Researcher: The target is the regulatory protein RecX from Selenomonas, possibly just one domain of it; RecX proteins are best known as modulators of the recombinase RecA. The binder is a 79-residue minibinder. Here are the two starting sequences.
Target: MENRLLQDIAEYVEEHYWYSDRQNKIREQFKDVRFSVSVINKESWSERLKNKFDFIFAHMEDTFTQRLWKVIKQKGLSDVEVYKRANLDRRLFSKMRKEKSYKPSKNTALAIVIALELDKAAADDLLSRAGFALSGGNKDDVIIRYFIEHKQYDINIINEVLDYYGFPILGERKS
Starting binder: SHEKMLDATEKRAEKIIEKNKNNLAKMMDKLYFLVTIQNGKLAQIAIKAGTKKARKEVREAMKELIARVIKLVDEFYAQ

In silico complex, binder last:
């Protein structure tokens, strides 16, 4: 199973990482997407982009922490469940409850996204409130996107894969 | 002002479209990332200011940014 997971992730990275060999070959093979058979339903592309944005900016007034508490409540979770799933210290959650404008690190925000089991749109919305986004230009972000899009939210498995690729793990580091 | 940020972001979107005209999936992913990051920056400005006026101005700027990027995509396909 672990070897199959690594193969699936390697395929996903080749498909979605902006600078993969596969993405470079797509550029070489096509002159212009407007003339490709695969783009025949082109009137829907700007609509798809518009739809992606309509959801994530509906609640602009909330800070990262304000949105976090609403999501925890909406999902029927407890703070304990969330910070344990995220491999985060309970004192961080206590601090976030006291500091409504607290701005987490990207590592912390991603660990929380995974712990909340957010889909891609909800993850993007929450991350953006802390000034972050998942980039196709970063392999670690593409790997995390794989797990979110495939609804696989075990942070220990994600961290094994990140470590295998030589990237920092999510959540609390050993002190 | 927000107008300078909107103009700069629109120019970046134009470059993304031109450089990725051969790969729709990559073009769309780059445009989505660009808008998401810039709207996140706008949101942080509204949070720091902490007023209803600042939030309203930022919301309008975000809508305008999205509209400008959509228009560029539509214009690309009209060619």
């Amino acid at each position: 199973m672990e070897n199959r997971l690594l193969q699936d992730i390697a395929e996903y990275v080749e498909e979605h990482y902006w600078y993969s060999d596969r993405q470079n070959k797509i550029r070489e093979q096509f002159k212009d997407v407007r003339f490709s058979v695969s783009v025949i339903n082109k009137e829907s592309w700007s609509e798809r982009l518009k739809n992606k944005f309509d959801f994530i900016f509906a609640h602009m007034e909330d800070t990262f922490t304000q949105r976090l508490w609403k999501v925890i409540k909406q999902k029927g979770l407890s703070d304990v469940e969330v910070y344990k799933r995220a491999n985060l210290d309970r004192r961080l959650f206590s601090k976030m409850r006291k500091e409504k404008s607290y701005k987490p690190s990207k590592n912390t925000a991603l660990a929380i996204v995974i712990a909340l089991e957010l889909d891609k749109a909800a993850a993007d919305d929450l991350l953006s409130r802390a000034g972050f986004a998942l980039s196709g230009g970063n392999k670690d972000d593409v790997i995390i996107r794989y797990f979110i899009e495939h609804k696989q939210y075990d942070i220990n498995i994600i961290n094994e894969v990140l470590d295998y690729y030589g990237f920092p793990i999510l959540g609390e580091r050993k002190s | 002002s927000h107008e300078k940020m909107l103009d700069a972001t629109e120019k970046r979107a134009e470059k993304i479209i031109e450089k990725n005209k051969n790969n729709l999936a990559k073009m769309m992913d780059k445009l989505y990332f660009l808008v998401t990051i810039q709207n996140g920056k706008l949101a942080q400005i509204a949070i720091k200011a902490g007023t209803k006026k600042a939030r309203k101005e930022v919301r309008e700027a975000m809508k305008e940014l999205i509209a400008r990027v959509i228009k560029l995509v539509d214009e690309f396909y009209a060619q």
Where does the binder sit?

Modeller: Its second and third helices, with the loop before the second, lie against a largely helical face of the target. The centre of that face is greasy and aromatic: the target's Trp45, Leu49, Phe53, Ile56 and Phe57. To one side are the target's Trp18 and the loop from Phe132 to Ser135. Basic residues surround this, including the target's Arg27, Lys31, Arg129 and Arg145. In the starting model, binder Tyr32 reaches the greasy centre and also hydrogen-bonds to target Asp124, while binder Asp29 forms a salt bridge with target Arg145. The binding effects discussed here are computed, not measured, and so are the structures.

Researcher: Thinking about Thr36Ile for the binder. Worth it?

Modeller: Not for binding; no real change is expected, so the parent sequence stays as it is. Thr36, in the second helix, only grazes the target. Ile36 sits more firmly against the target's Ile56, Phe57 and Ala133, but binder Asn22 loses Lys31 and binder Met62 loses Phe57. The gain in greasy contact is probably offset by those losses.

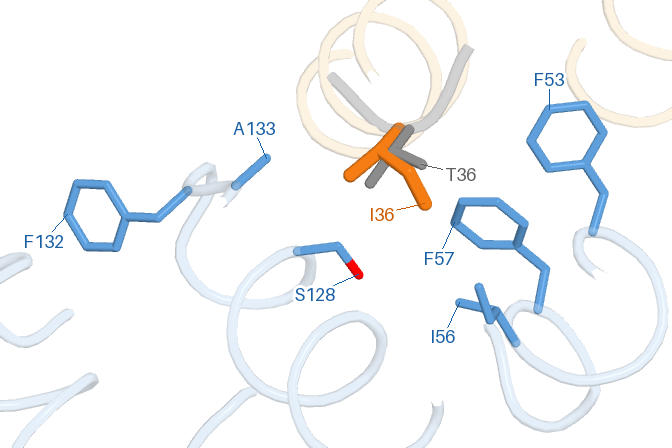
Close-up of Thr36Ile with the old side chain in gray, the new one in orange and target residues, including Ile56, Phe57 and Ala133, in blue. Only one of the repeated predictions is pictured each time, with dashes for its possible hydrogen bonds; the text goes by what most predictions agree on, which may be fewer bonds.

Researcher: Is the variant with Met28Phe and Asp29Asn expected to keep, gain or lose binding?

Modeller: Likely to lose it, by a wide margin, so neither change is kept. In the parent sequence, Met28 lies against target Trp45 and Leu49, and its neighbour Asp29 pairs with target Trp18 and Arg145. Asn29 has no charge to offer Arg145, which may contribute. However, the variant has no reliable modelled pose, and the two changes can't be separated.

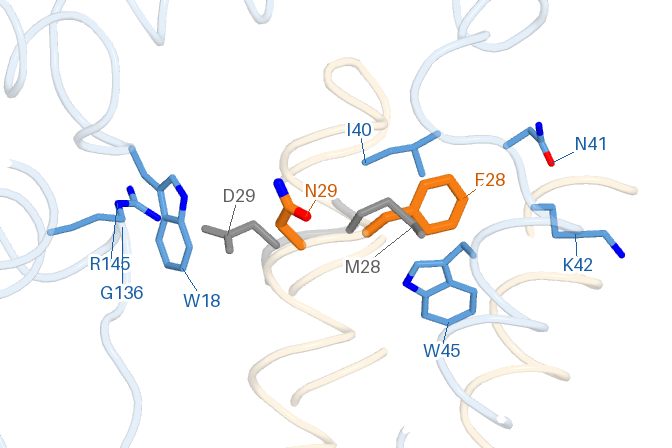
Close-up of Met28Phe and Asp29Asn, with target Trp18, Trp45 and Arg145 among the residues drawn.

Researcher: How does the variant with Asn39His and Gly40Tyr fare against the parent sequence?

Modeller: It is predicted to fare much worse, and the parent sequence stands. Asn39 rests on target Phe57; His39 moves to Ile56 and Met60, with a hydrogen bond to the backbone of Met60. Gly40 had only a light touch on Ser128, whereas Tyr40 meets the target's Lys103, Arg129, Ala130 and Gly131. The binder shifts, and Asn23 loses its hydrogen bond to target Gln23. Bulky Tyr40 in place of a glycine may force that shift, but the pair was modelled together.

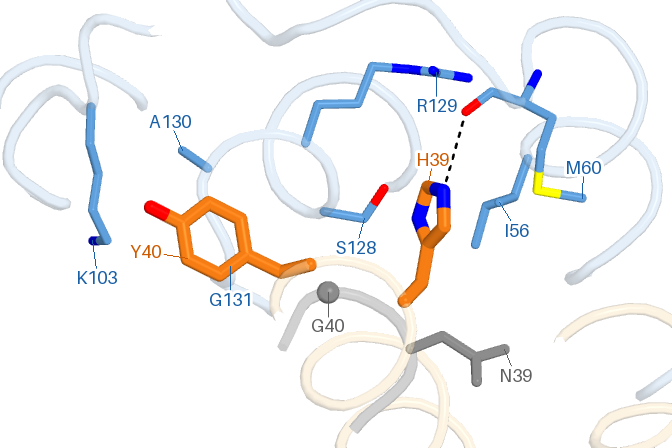
Close-up of Asn39His and Gly40Tyr beside target Ile56, Met60, Lys103 and Arg129.

Researcher: Summarise the binding consequence of Asn22Asp.

Modeller: Enhanced binding, by prediction, so Asp22 joins the parent sequence. This loop residue starts as Asn, hydrogen-bonding to the backbone of target Arg27 and Phe30 and also touching Lys31. Asp22 keeps only the contact with Arg27. Fewer contacts yet a better result suggests that charge matters here: an acid suits a neighbourhood with Arg27 and Lys31.

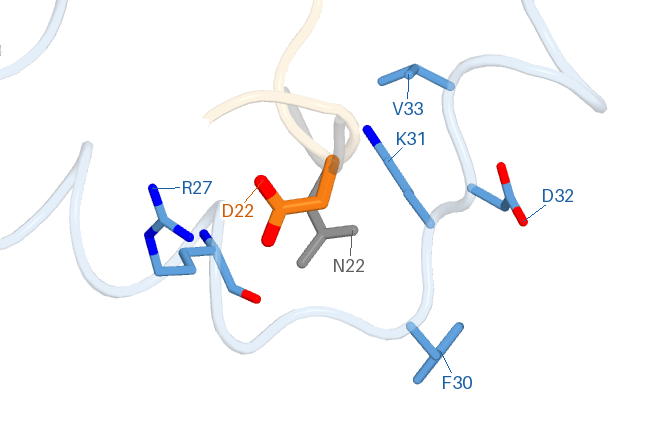
Close-up of Asn22Asp, with target Arg27, Phe30 and Lys31 among the residues drawn.

Researcher: Now Met28Leu, on its own. Worth it?

Modeller: Probably not; binding is predicted to fall sharply, and Met28 stays. Leu28 still touches target Trp45, and its backbone gains a hydrogen bond to that residue. Yet the pose shifts: binder Leu24 loses Trp45, and binder Tyr32 loses Phe53 and Ile56. Leucine is greasy too, so greasiness alone doesn't seem to be enough at this position.

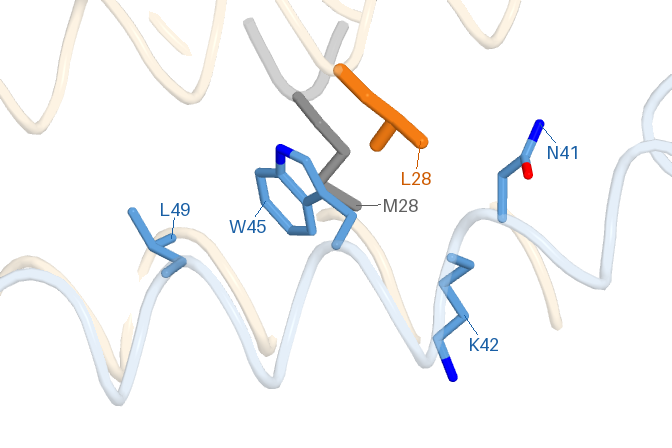
Close-up of Met28Leu, with target Trp45 and Leu49 among the residues drawn.

Researcher: Would Met28Trp keep, gain or lose binding?

Modeller: It is likely to lose binding, again heavily, and the parent sequence is unchanged. Trp28 covers more of the target than Met28 did, touching Trp45, Arg48, Leu49 and Lys52. Meanwhile, binder Asp29 loses its packing against target Trp18. The added contacts don't explain the fall; they show that a larger footprint need not mean better predicted binding.

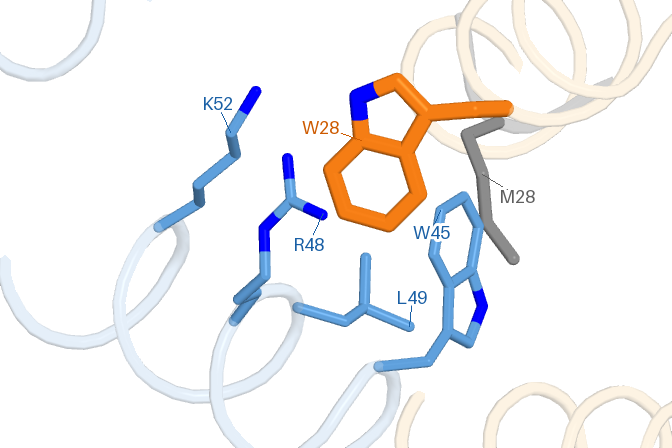
Close-up of Met28Trp against target Trp45, Arg48, Leu49 and Lys52.

Researcher: And Phe33Val, compared with the parent sequence?

Modeller: The prediction has it faring about equally, so it is not carried forward. Phe33, in the second helix, lies against target Trp18, Ala133, Leu134 and Ser135. The smaller Val33 keeps only Ser135, and binder Ile37 loses Phe132. Elsewhere, binder Asp22 now forms a salt bridge with target Arg27, which may make up for the lost greasy contact.

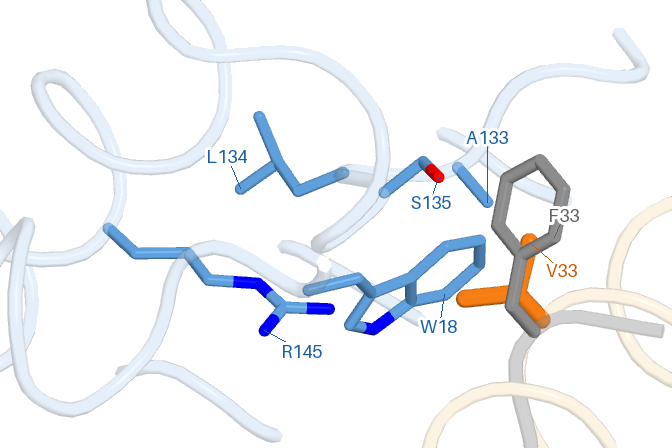
Close-up of Phe33Val, with target Trp18, Ala133, Leu134 and Ser135 among the residues drawn.

Researcher: Summarise what Lys21Gln and Met28Lys do together.

Modeller: Reduced binding, with a large predicted drop; both changes are dropped. Gln21 removes a positive charge that sat close to target Arg34, which might have been expected to help. Lys28 still touches target Trp45, as Met28 does, but binder Tyr32 loses Ile56. The pair can't be split, though keeping contact with Trp45 clearly doesn't protect the design, just as with Leu28 and Trp28.

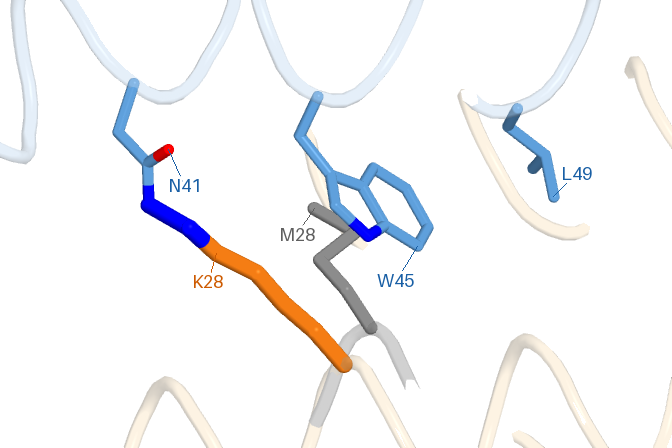
Close-up of Met28Lys beside target Asn41, Trp45 and Leu49.

Researcher: Thinking about Asn23Gln with Ile47Val. Worth it?

Modeller: Probably not; a steep fall in binding is predicted, and the parent sequence holds. In the loop, Asn23 hydrogen-bonds to the side chain of target Gln23 and touches Ile26. The longer Gln23 of the binder bonds to that residue's backbone instead and leans on Arg27. Val47, in the second helix, keeps Ile47's contact with target Thr63. Binder Tyr32 also loses Ile56. These modest shifts don't account for so large a drop, nor show which change causes it.

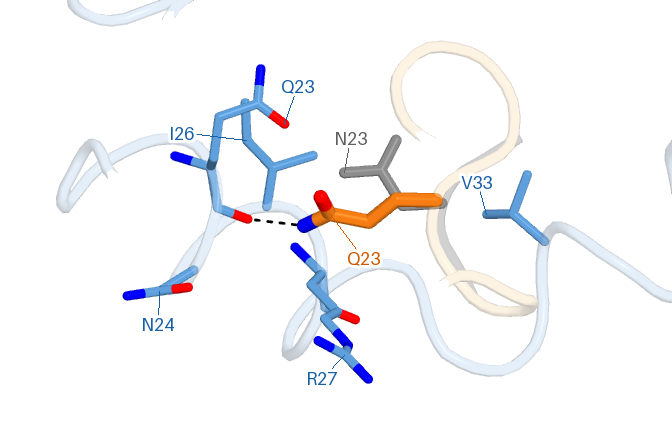
Close-up of Asn23Gln, with target Gln23, Ile26 and Arg27 among the residues drawn.

Researcher: Is the variant with Leu24Val and Phe33Tyr expected to keep, gain or lose binding?

Modeller: Likely to gain binding, so both changes enter the parent sequence alongside Asp22. Leu24, at the start of the second helix, touches target Val33, Val37 and Trp45; the smaller Val24 keeps only Trp45. Tyr33 holds all of Phe33's partners: target Trp18, Ala133, Leu134 and Ser135. Binder Gln44 also gains Ala130, and binder Ile70 gains Ser46. Tyrosine keeps the aromatic ring and adds a polar group, which may suit this mixed surface, but the gain belongs to the pair.

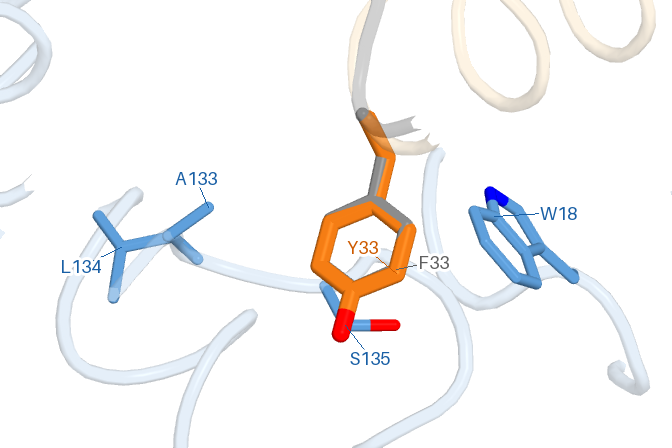
Close-up of Phe33Tyr against target Trp18, Ala133, Leu134 and Ser135.

Researcher: How does Ile47Leu fare against this new parent sequence?

Modeller: About equally, by prediction, and Ile47 stays. Leu47 keeps the contact with target Thr63 but gives up Ser101. The two side chains are similar in size and greasiness, so a level result is unsurprising.

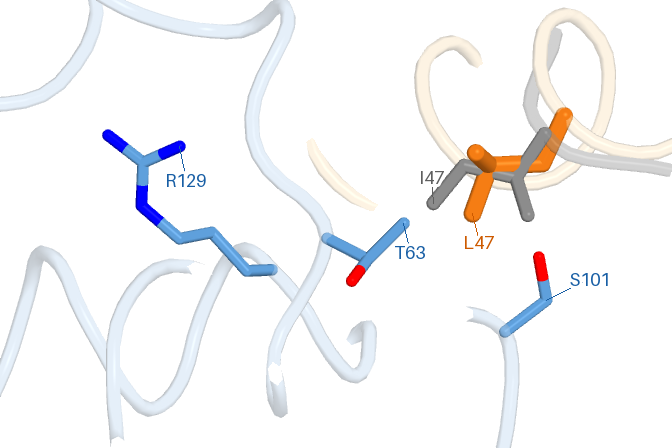
Close-up of Ile47Leu beside target Thr63, Ser101 and Arg129.

Researcher: Summarise the consequence of Gln44Asn with Arg59Lys.

Modeller: Reduced binding is predicted, a plain loss, and neither change is kept. Gln44, in the second helix, hydrogen-bonds to the backbone of target Arg129 and rests on Lys103 and Ala130. The shorter Asn44 only skims that area. Lys59, in the third helix, keeps Arg59's contact with target Met60. Asn44's shorter reach is the likelier cause, though the two changes weren't separated.

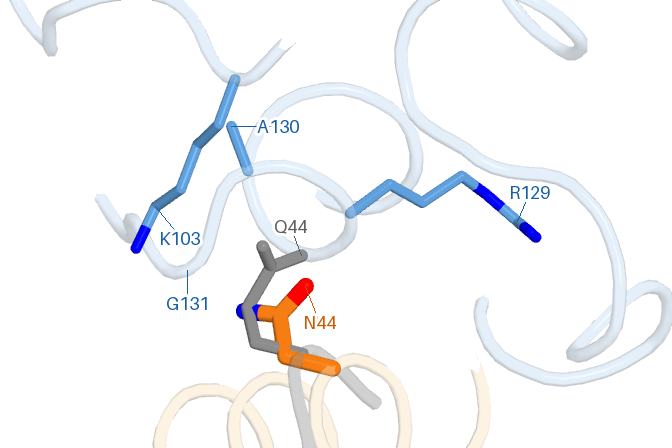
Close-up of Gln44Asn beside target Lys103, Arg129, Ala130 and Gly131.

Researcher: Ile70His: worth it?

Modeller: Probably not; binding is predicted to fall a long way, and Ile70 remains. This third-helix residue packs against target Ser46, Leu49 and Lys50, while His70 scarcely meets the first two. Binder Leu31 also loses Leu49, and binder Tyr32 and Thr36 both lose Ile56. A polar ring is probably a poor replacement for a greasy side chain beside Leu49.

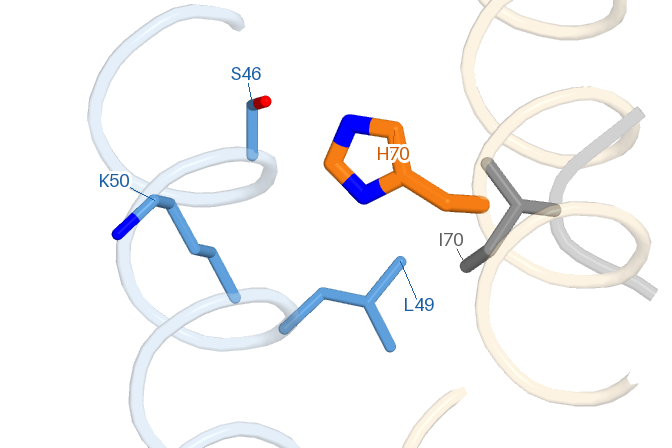
Close-up of Ile70His beside target Ser46, Leu49 and Lys50.

Researcher: Would Ile66Arg together with Gln79Asp keep, gain or lose binding?

Modeller: It is likely to lose binding, and badly, so the parent sequence stays. Ile66, in the third helix, packs on target Phe53, and Arg66 still does. Residue 79, at the binder's tail, has no steady contact with the target either way. Placing a charge where a greasy side chain met Phe53 is a plausible cost, but the changes came as a pair.

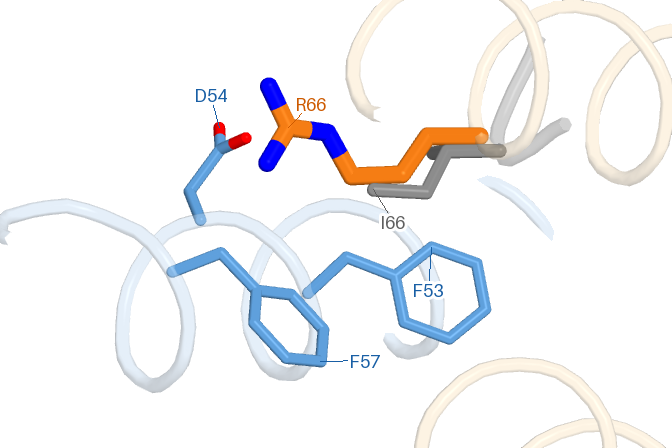
Close-up of Ile66Arg beside target Phe53, Asp54 and Phe57.

Researcher: How does Leu31His with Asn39Lys compare with the parent sequence?

Modeller: It is predicted to fare worse, and neither change is adopted. His31 keeps Leu31's contact with target Leu49. Lys39 leaves Phe57 for Ile56 and Ser128, hydrogen-bonding to Ser128 and to the backbone of Ile56, and forms a salt bridge with Asp125. It also brings its positive charge close to target Arg129, a possible penalty. Binder Tyr32 loses Leu49 as well, and the two changes remain entangled.

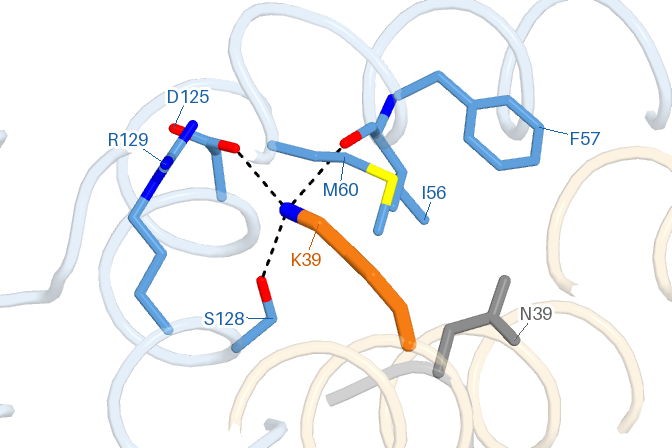
Close-up of Asn39Lys, with target Ile56, Phe57, Asp125 and Arg129 among the residues drawn.

Researcher: Summarise the effect of Met28Asp with Val69Ala.

Modeller: Reduced binding is predicted, and the parent sequence is kept. Asp28 gains a hydrogen bond to target Trp45 and a salt bridge with Arg48, but loses Leu49. Ala69, in the third helix, makes only slight contact, as Val69 did. Binder Val24 loses Trp45, and binder Tyr32 loses Ile56. The new polar contacts evidently don't compensate, perhaps because the greasy packing around them thins out.

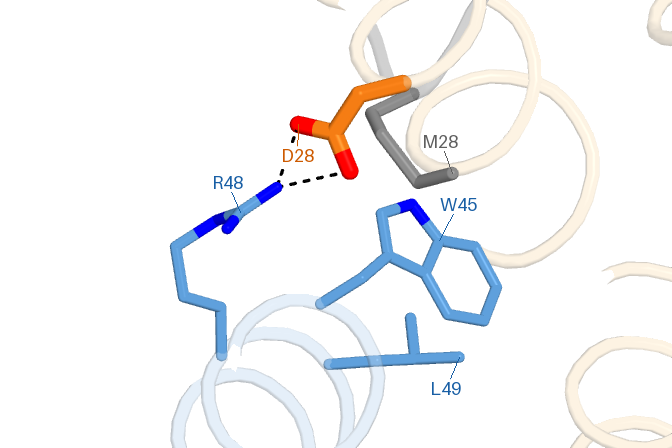
Close-up of Met28Asp beside target Trp45, Arg48 and Leu49.

Researcher: Asn23Arg and Lys30Trp. Worth it?

Modeller: Probably not; a large fall in binding is predicted, and both original residues stay. Asn23 hydrogen-bonds to the side chain and backbone of target Gln23, and Lys30 lies against target Trp18. The variant yields no pose reliable enough to show what replaces those contacts, so the cause stays open, as does each change's share.

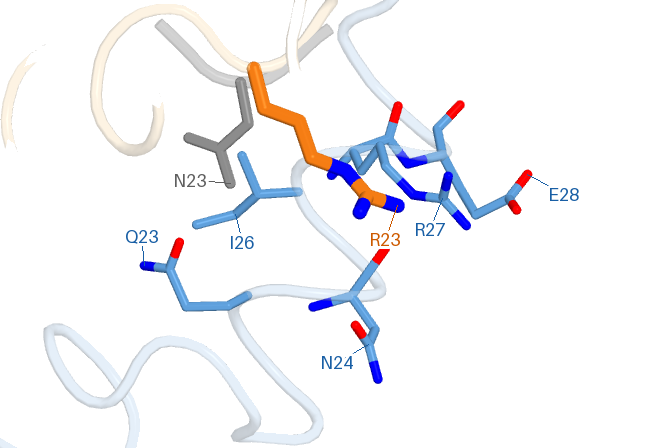
Close-up of Asn23Arg, laid onto the earlier design's pose, with target Gln23, Ile26 and Arg27 among the residues drawn.

Researcher: Is Asn39Met expected to keep, gain or lose binding?

Modeller: Likely to lose it, by a large margin, and Asn39 stays. It rests on target Phe57, where a greasier side chain might look attractive. Met39, however, leaves the model without a dependable pose, so no contact explains the loss. Since this change stands alone, the predicted fall is its own.

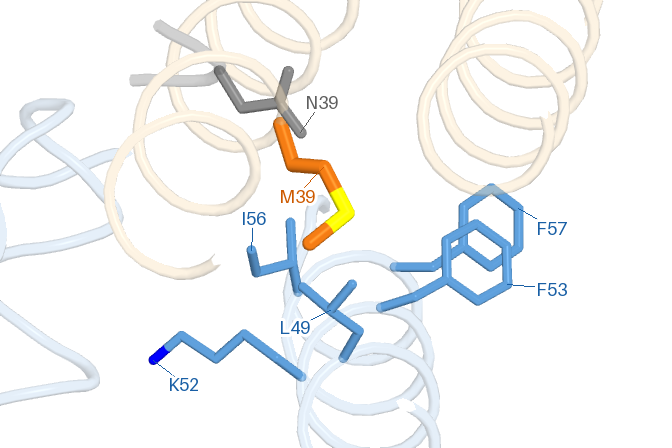
Close-up of Asn39Met, with target Phe53, Ile56 and Phe57 among the residues drawn.

Researcher: Which sequence is best after all these steps?

Modeller: The parent sequence carrying Asn22Asp, Leu24Val and Phe33Tyr. It is predicted to bind better than the starting design, with a confident modelled interface.
Final binder: SHEKMLDATEKRAEKIIEKNKDNVAKMMDKLYYLVTIQNGKLAQIAIKAGTKKARKEVREAMKELIARVIKLVDEFYAQ

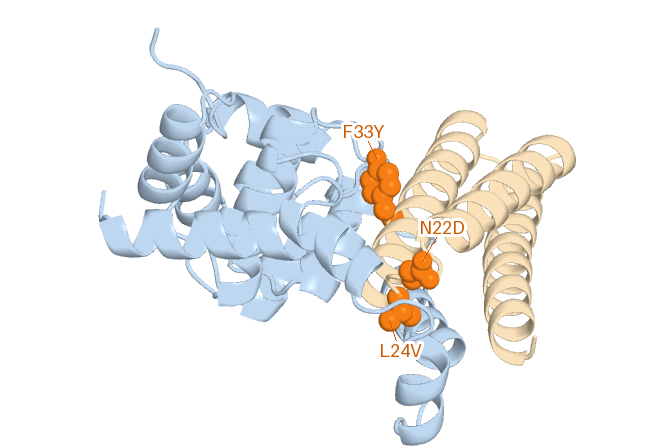
The whole final complex, with the target in pale blue, the binder in pale orange and the side chains that differ from the start as orange spheres.

Researcher: What does this target want from a binder?

Modeller: The predictions favor a greasy core with polar and charged contacts around it. At the core, binder Tyr32 spans target Leu49, Phe53 and Ile56 while hydrogen-bonding to Asp124; it was never varied. Binder Ile70 should stay greasy beside Leu49, since histidine alone is predicted to cost a great deal. Ile66, against Phe53, probably should too, though its arginine change had a partner.

Met28 is the strictest position. Leucine and tryptophan each fare much worse alone, and phenylalanine, lysine and aspartate all lose in pairs. Touching Trp45 is not enough, and the contacts don't say why methionine is preferred. Asn39 is also best left alone: methionine loses by itself, and histidine and lysine lose in company.

Around the rim, an acid at position 22 is favored near Arg27 and Lys31. Asp29, facing Trp18 and Arg145, looks worth keeping, as do Asn23 at target Gln23 and a side chain as long as glutamine at position 44, but these rest on paired changes.

Some positions are forgiving. Position 33 accepts valine at no predicted cost, and tyrosine is part of a winning pair with Val24. Isoleucine at 36 and leucine at 47 change little.

What to avoid is judging a change by its contacts alone. Trp28 gains contacts and is predicted to lose binding; Asp22 gives some up and is predicted to gain.